# A minibinder for an anti-sigma factor antagonist

The target is an anti-sigma factor antagonist from Phycisphaerae, or possibly one domain of it.

Target sequence: MQNPAKGLRISSAVREGGPVVRVSGEVDLRTSPQMRDALLRVAGKTPKRLIVDLSDVSYMDSSGVGTLVEIKRLVERSGGRLVLVGLQPRVRSVFEVTQLDRFFDIAKDINDATHL

Starting binder sequence: SPSLEGFSFGEENADLFSEVMEAFEEIDDPEEKAEFAAEVLEKYSADAFIKFLENIEEDELPALVDFLHVLLYYEAYKESLQ

Here is the predicted structure of the unmutated complex.
């Protein structure tokens, strides 16, 4: 039976701490291009801080993590900072197993992220 | 099959990680790829891996994704055999 949600749901807004991109659903090889395109559009504006809200992401695989590595590279080479927020336990485990939890700036929520 | 015997490991191993990724991509057998990936992380310091990631080039991203995929799959598979 097909999942009623056919892909990621992505929204963005600019807040006091900079742009926030909220991602909802499962990030895998099928859906990570959608996340990549959305994040590239925001990163292309060279923000000093880009917050990726992952609190509604229930699953992420290596393609999703690899996309975030790419976005971090682009944002930081433009002088900005990428901050991830709201990692659910299953997704946090992916970062921990791959040791990327030490590579990324991770905060509990958006309020904490705005003070990094 | 490729092995880590020809690689020099030390505090300035970030450039060498690109060569390790190339060797990884040439392995055909899935279990061999997984064992190689796990051995790489065991022998490389976390600092060296992070330094490689900080300087990663766009054309290295596909190999990184494959490396992470294999590592995640292998860890999950080994857990399921207990």
């Amino acid at each position: 039976m097909q999942n009623p949600a056919k892909g990621l749901r992505i929204s963005s807004a600019v807040r006091e701490g900079g742009p926030v991109v909220r991602v909802s659903g499962e990030v895998d090889l099928r859906t990570s291009p959608q996340m990549r395109d959305a994040l590239l559009r925001v990163a292309g504006k060279t923000p000093k801080r880009l917050i990726v809200d992952l609190s509604d992401v229930s699953y992420m695989d290596s393609s999703g993590v690899g996309t975030l590595v790419e976005i971090k590279r682009l944002v930081e080479r433009s002088g900005g900072r990428l901050v991830l927020v709201g990692l659910q336990p299953r997704v946090r485990s992916v970062f921990e197993v791959t040791q990327l939890d030490r590579f990324f700036d991770i905060a509990k929520d958006i309020n904490d992220a705005t003070h990094l | 099959s490729p092995s880590l015997e020809g690689f020099s490991f030390g505090e300035e191993n970030a450039d060498l990680f690109s060569e390790v990724m190339e060797a990884f991509e040439e392995i055909d057998d899935p279990e061999e790829k997984a064992e190689f990936a796990a051995e790489v992380l065991e022998k490389y310091s976390a600092d060296a891996f992070i330094k490689f990631l900080e300087n990663i080039e766009e054309d290295e991203l596909p190999a990184l994704v494959d490396f992470l995929h294999v590592l995640l799959y292998y860890e999950a598979y080994k857990e399921s055999l207990q």

All structures and binding outcomes here are computed predictions, with no measured affinities behind them.

## The binder's third and fourth helices

Candidate 1 has valine in place of Ile56, isoleucine in place of Leu61 and glutamate in place of Leu68. The old residues meet the target's Arg73, Glu70 and Thr98/Leu100, respectively. Predicted binding is greatly reduced, and the starting design remains the running best. No reliable pose emerges, plausibly because a charge enters a nonpolar patch.

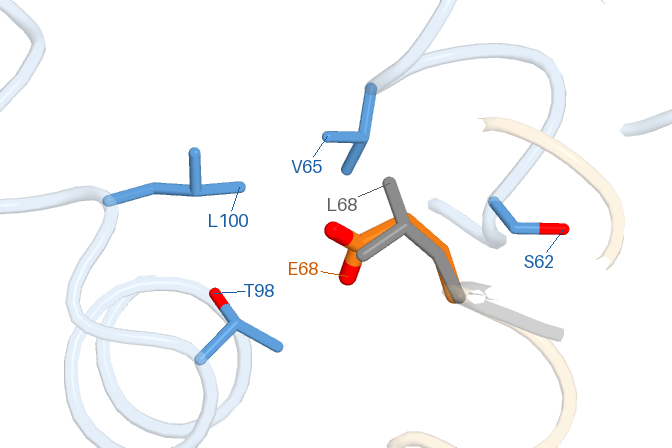
Glutamate in place of binder Leu68 near target Thr98 and Leu100, with the old side chain gray, the new orange and target residues blue. These views use one predicted model apiece and draw its polar contacts as dashes; the description keeps to bonds found in a majority of the models.

Candidate 2 puts aspartate in place of Glu54, tryptophan in place of Glu58, glutamate in place of Leu71 and aspartate in place of Leu72. Of these, Leu72 packs most broadly, against target Ser62, Val94, Val97 and Thr98. Predicted binding is sharply reduced. The pose is uncertain; acids probably suit those valines poorly.

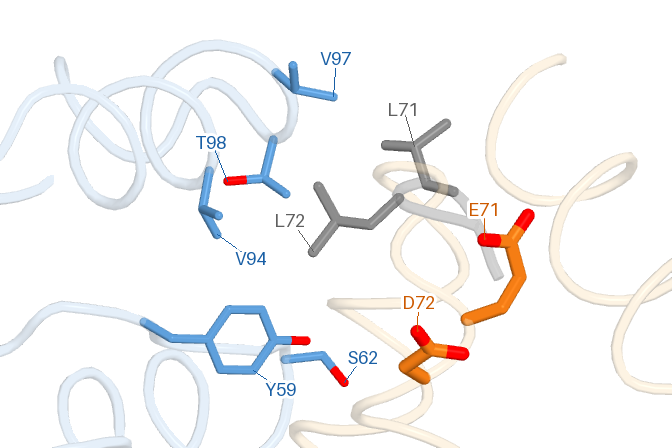
Binder Asp72 and Glu71, overlaid on the earlier pose, near target Val94, Val97 and Thr98.

Candidate 3 carries valine in place of Ile50, histidine in place of Asn55, asparagine in place of Leu61 and phenylalanine in place of Leu64. Ile50 touches target Arg102 and Phe103, and Leu64 target Val69. The result is much reduced predicted binding, with no dependable pose to separate the causes.

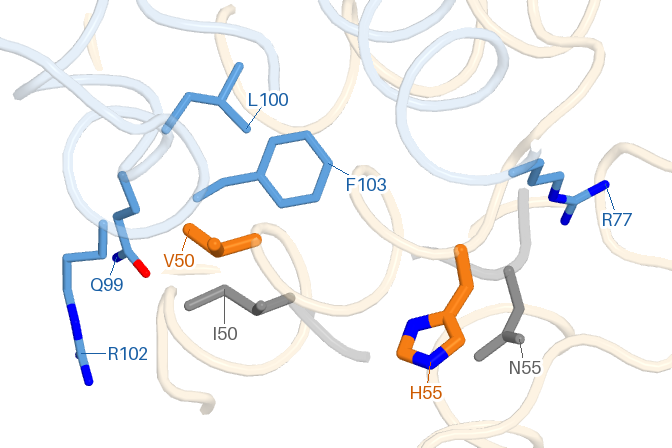
Binder Val50 and His55, overlaid on the earlier pose, with target Arg77, Arg102 and Phe103.

Candidate 4 has leucine in place of Ile50, alanine in place of Glu54, phenylalanine in place of Leu64 and alanine in place of Leu72. Glu54 only grazes target Phe103; the others pack closely. Predicted binding is heavily reduced and the pose unresolved. Alanine may be too small to cover target Val94 and Val97.

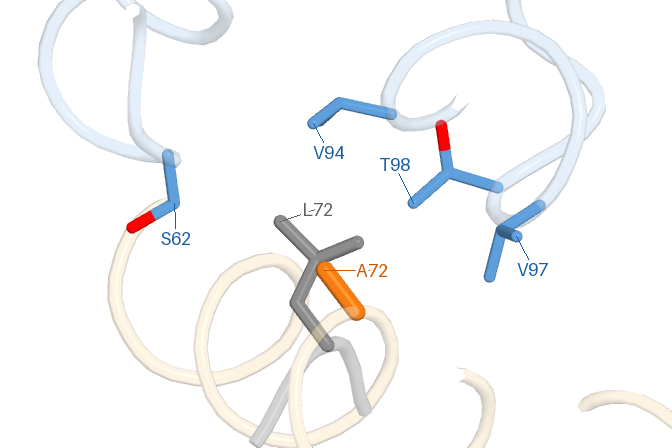
Alanine in place of binder Leu72, beside target Val94 and Val97.

## Around the target's Ser62 and Leu100

Candidate 5 brings serine in place of Asn13, glutamine in place of Leu41, phenylalanine in place of Leu68 and aspartate in place of His69. Leu68 rests on target Thr98 and Leu100, while Leu41 and His69 brush target Gln99 and Ser62. Predicted binding is improved, making this the running best. Phe68 additionally reaches target Ser62 and Val65, Asp69 hydrogen-bonds to target Ser62, and Gln41 to the target's Val97 backbone. Fuller packing and these bonds may all contribute.

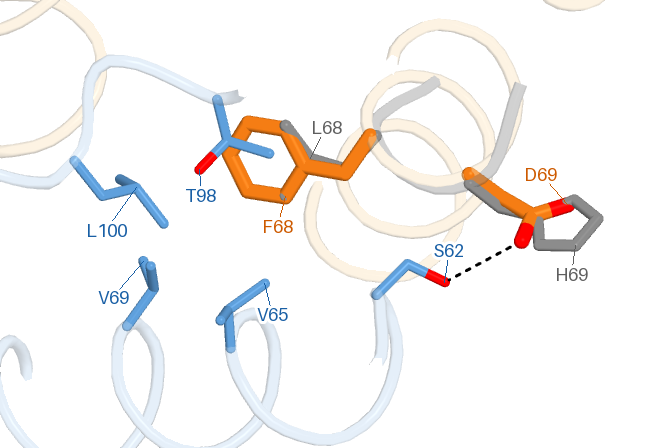
Binder Phe68 and Asp69 with target Ser62, Val65, Thr98 and Leu100.

Candidate 6 uses leucine in place of Ile50, valine in place of Ile56, lysine in place of Leu61 and glutamate in place of Phe68. All four old residues contact the target, Phe68 most widely. Predicted binding is strongly reduced. No convincing pose forms, perhaps because burying glutamate strips away its water without supplying a counter-charge.

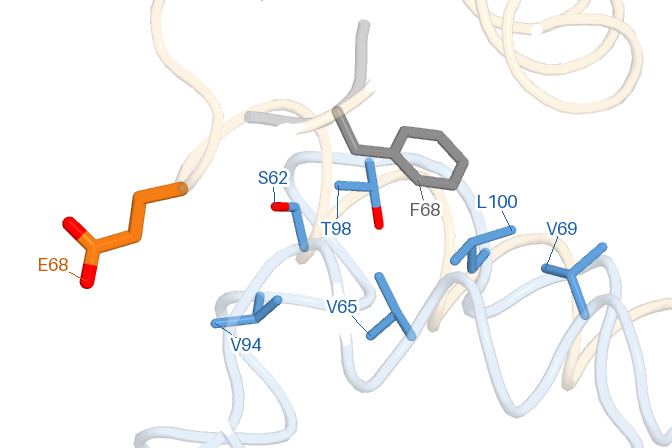
Binder Glu68, overlaid on the earlier pose, near target Val65 and Leu100.

Candidate 7 places tryptophan in place of Asn55, tyrosine in place of Leu64 and serine in place of Phe68. Asn55 skims target Arg77, Leu64 meets target Val69, and Phe68 spans target Val65 and Leu100. Again predicted binding is greatly reduced, without a trustworthy pose. Serine could leave a cavity, and tyrosine could crowd its neighbours.

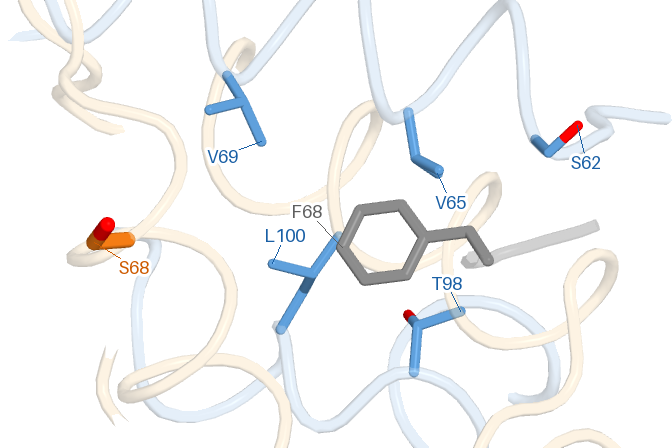
Binder Ser68, overlaid on the earlier pose, near target Val65 and Leu100.

## Along the target's Ser93 to Phe103

Candidate 8 has asparagine in place of Ser45, leucine in place of Ala46 and lysine in place of Glu75. Ala46 hardly reaches target Arg102, and Glu75 lies against target Val97. With predicted binding improved, it becomes the running best. Leu46 packs on target Gln99 and Arg102, and Lys75 on target Ser93. The longer side chains probably extend the interface's edges.

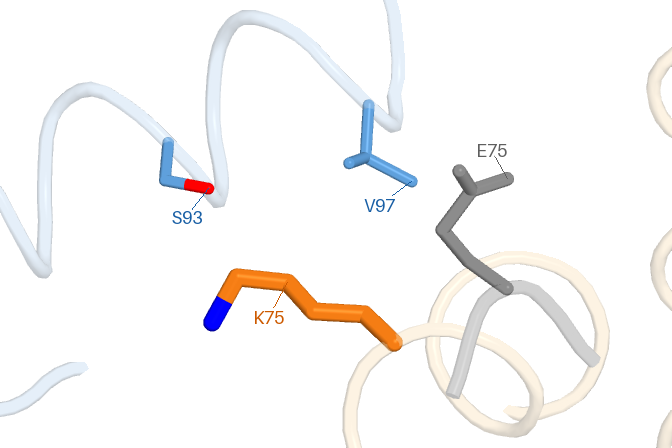
Lysine in place of binder Glu75, with target Ser93 and Val97.

Candidate 9 takes phenylalanine in place of Tyr44, valine in place of Leu46 and phenylalanine in place of Leu53. Tyr44 grazes target Val97 to Gln99, Leu46 meets target Gln99 and Arg102, and Leu53 target Phe103. Predicted binding is reduced. Both rings gain contacts, but Gln41 loses its hydrogen bond and Ile56 its packing on target Val69, suggesting a less favourable seating.

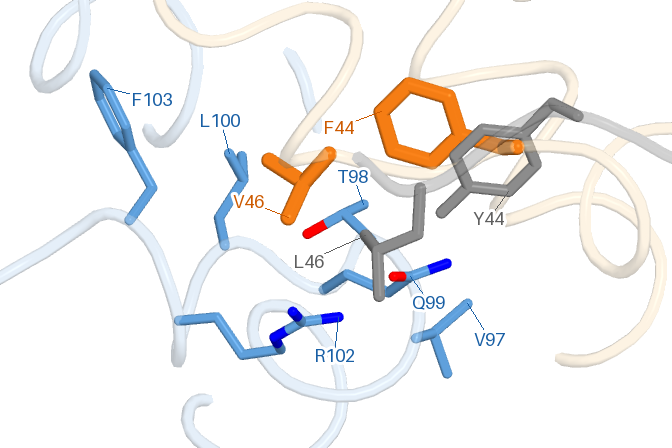
Binder Val46 and Phe44 with target Gln99 and Arg102.

Candidate 10 introduces methionine in place of Gln41, tyrosine in place of Ile50 and lysine in place of Leu53. Gln41 bonds to the target's backbone, while Leu53 and, lightly, Ile50 touch target Phe103. Predicted binding is severely reduced, and no pose is well supported. Methionine cannot replace that bond, and lysine probably fits the nonpolar surface badly.

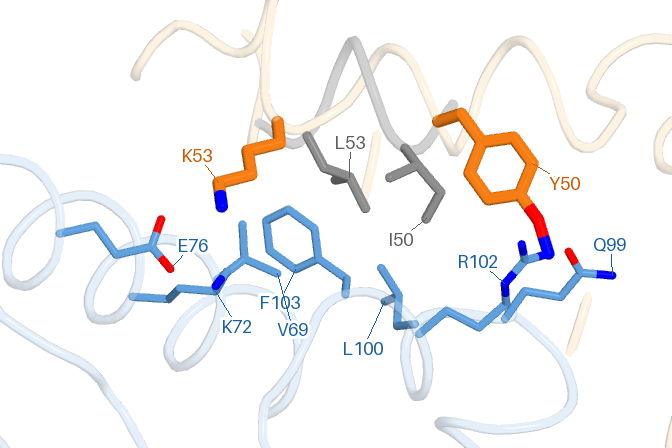
Binder Lys53 and Tyr50 with target Leu100, Arg102 and Phe103.

Candidate 11 has glutamate in place of Asp15, serine in place of Asp29 and glutamine in place of Tyr44. Only Tyr44 touches the target, faintly, at Val97 to Gln99. Predicted binding is improved, and these replacements enter the running best. Gln44 merely brushes target Gln99, while Ile50 gains packing on target Phe103 and Lys75 on target Val97. Any benefit appears indirect.

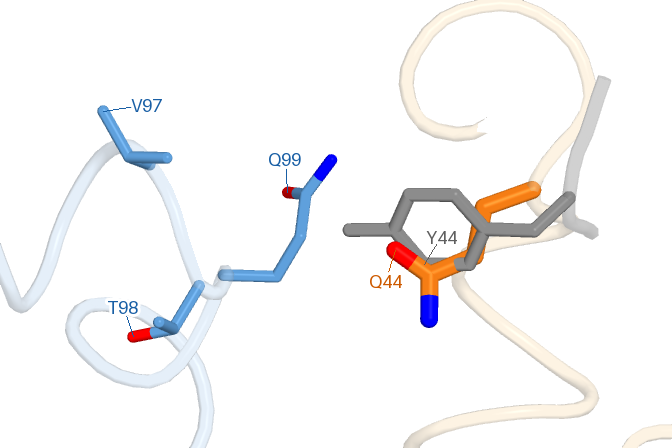
Glutamine in place of binder Tyr44, near target Val97, Thr98 and Gln99.

## The patch at the target's Val65 and Thr98

Candidate 12 carries phenylalanine in place of Met21, glutamate in place of Ala23 and leucine in place of Phe68. Only Phe68 makes steady contact, with target Ser62, Val65, Thr98 and Leu100. Predicted binding is greatly reduced. Leu68 keeps just the latter two, so lost packing is plausible, although the distant replacements could affect the binder's fold.

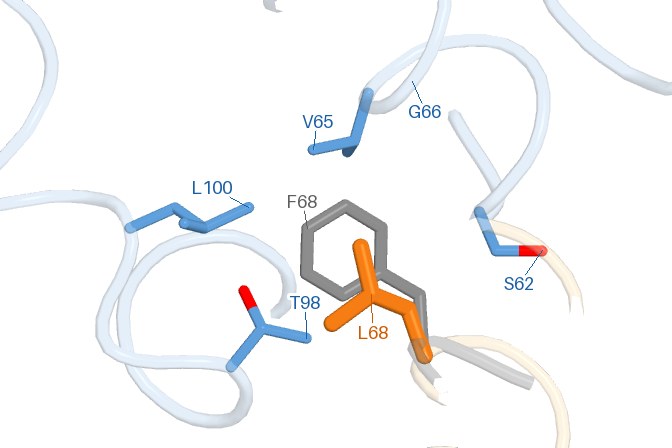
Leucine in place of binder Phe68, with target Ser62, Val65, Thr98 and Leu100.

Candidate 13 combines phenylalanine in place of Leu53, isoleucine in place of Val65 and tyrosine in place of Phe68. Leu53 rests on target Phe103, and the other two share target Ser62. Predicted binding is reduced by a wide margin. The pose is unreliable; three enlargements may overfill the interface.

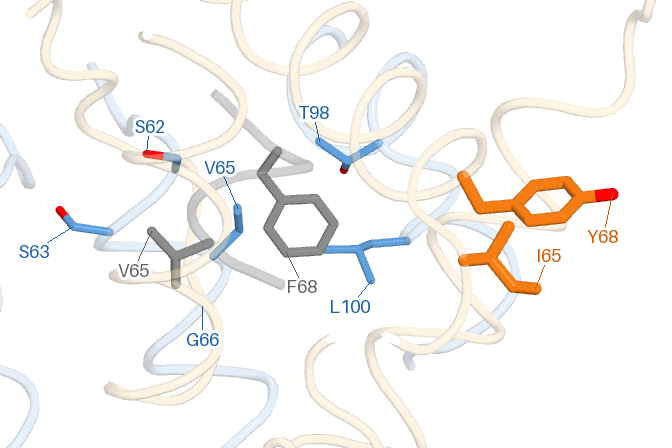
Binder Tyr68 and Ile65, overlaid on the earlier pose, near target Ser62 and Val65.

Candidate 14 has aspartate in place of Ser8, threonine in place of Ile50, tyrosine in place of Phe67 and leucine in place of Phe68. Ser8 and Phe67 lack steady contacts; Ile50 packs on target Arg102 and Phe103, and Phe68 occupies the central patch. Predicted binding is reduced. Leu68 retains the ring's partners this time, but Thr50 loses contact, which may explain part of the decline.

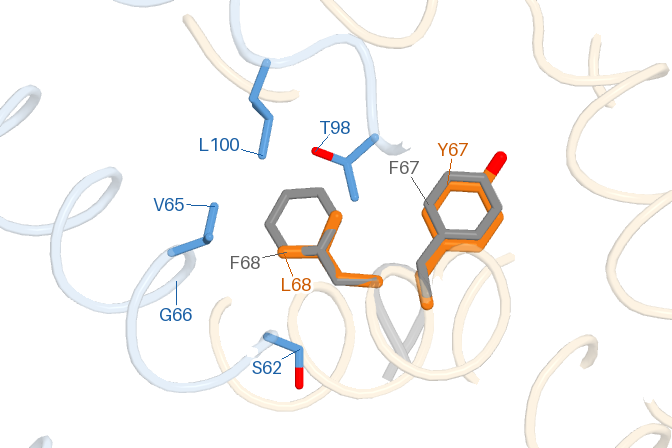
Binder Leu68 and Tyr67 with target Val65, Thr98 and Leu100.

## The target's Arg73 and Val97 flanks

Candidate 15 puts aspartate in place of Glu57, valine in place of Leu61 and lysine in place of Leu72. Glu57 forms a salt bridge with target Arg73, Leu61 touches target Glu70, and Leu72 covers target Val94 and Val97. Predicted binding is sharply reduced. Asp57 scarcely reaches the arginine, Val61 shifts to target Gly66, and Lys72 keeps only target Val97. Both pairing and packing probably suffer.

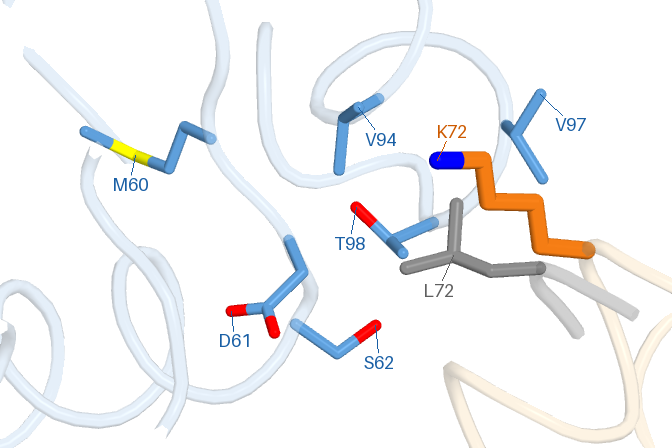
Lysine in place of binder Leu72, near target Ser62, Val94 and Val97.

Candidate 16 uses lysine in place of Gln41, leucine in place of Ile56, aspartate in place of Glu58 and histidine in place of Asp69. Gln41 and Asp69 hydrogen-bond to target Val97 and Ser62, Ile56 packs on target Val69 and Arg73, and Glu58 grazes that arginine. A large reduction in predicted binding follows. Asp58 gains a salt bridge to target Arg73, apparently too little to offset losing both hydrogen bonds and the isoleucine's packing.

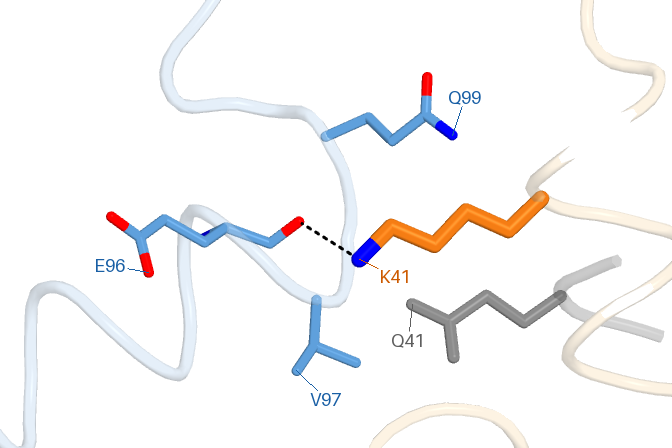
Lysine in place of binder Gln41, near target Glu96, Val97 and Gln99.

Candidate 17 brings leucine in place of Ile56, phenylalanine in place of Leu61 and proline in place of Glu79. The first two contact target Val69/Arg73 and Glu70, respectively; Glu79 has no steady partner. Predicted binding is much reduced. Phe61 reaches target Arg73, but Glu57's salt bridge disappears and Leu56 misses target Val69. Proline may also disturb the helix.

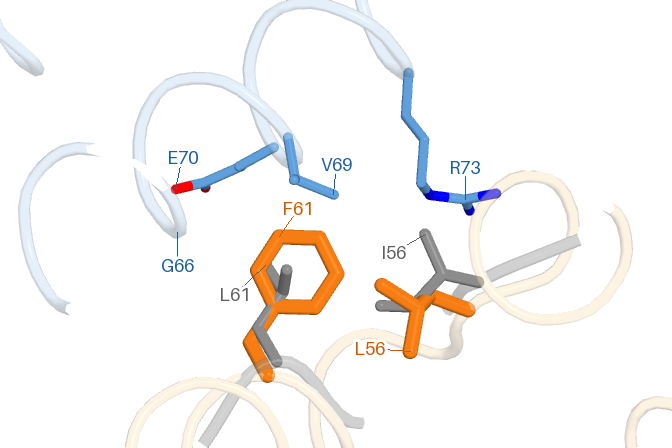
Binder Leu56 and Phe61 with target Val69, Glu70 and Arg73.

Candidate 18 has asparagine in place of Phe49, tryptophan in place of Glu58, glutamine in place of Phe68 and leucine in place of Lys75. Besides the central Phe68, Phe49 packs on target Gln99 and Lys75 on target Ser93 and Val97. Predicted binding is heavily reduced, with no credible pose. Exchanging both rings for polar amides is a likely cause.

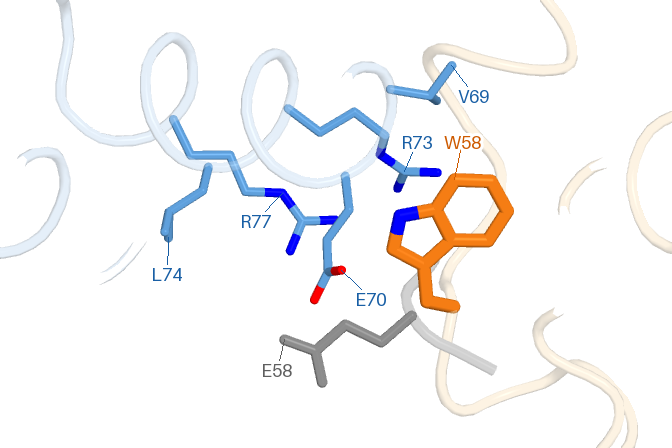
Tryptophan in place of binder Glu58, near target Glu70, Arg73 and Arg77.

Candidate 19 carries phenylalanine in place of Gln41, valine in place of Ile56 and tryptophan in place of Glu79. Gln41 bonds to target Val97, Ile56 packs on target Val69 and Arg73, and Glu79 is free. Predicted binding is greatly reduced. Phe41 meets target Thr98 and Gln99, and Trp79 target Val97, but these contacts seemingly cannot repay the lost hydrogen bond and Val56's missing packing.

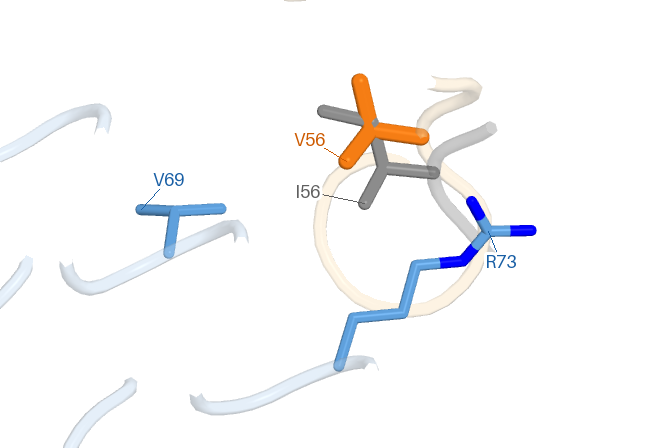
Valine in place of binder Ile56, with target Val69 and Arg73.

## The whole interface

The overall best is candidate 11, which also inherits the replacements of candidates 5 and 8. Its predicted binding is greatly improved over the start, and its interface is modelled with confidence.

Final binder sequence: SPSLEGFSFGEESAELFSEVMEAFEEIDSPEEKAEFAAEVQEKQNLDAFIKFLENIEEDELPALVDFFDVLLYYKAYKESLQ

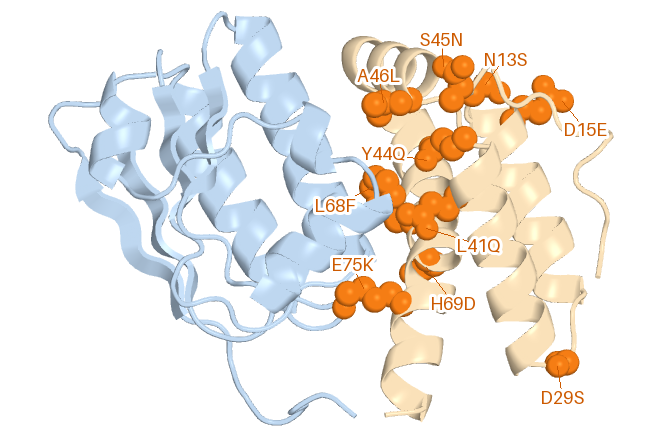
The final complex, with the target pale blue, the binder pale orange and side chains that differ from the start as orange spheres.

Because replacements always came in groups, each positional preference is an inference. The predictions favor a nonpolar core, with binder Phe68 against target Ser62, Val65, Thr98 and Leu100, and binder Leu72 against target Val94 and Val97. Around it they favor aliphatic side chains: binder Ile50 and Leu53 at target Phe103, Ile56 and Leu64 at target Val69, and Leu61 at target Glu70. Binder Leu46, Phe49 and Lys75 extend the packing to target Arg102, Gln99 and Ser93.

Polar groups appear most useful where they reach a definite partner: binder Gln41 to the target's Val97 backbone, Asp69 to target Ser62, and Glu57 to target Arg73. The predictions argue against charged or small residues at binder positions 68 and 72, larger rings at 53 and 64, and trading established hydrogen bonds or close packing for extra contacts at the rim.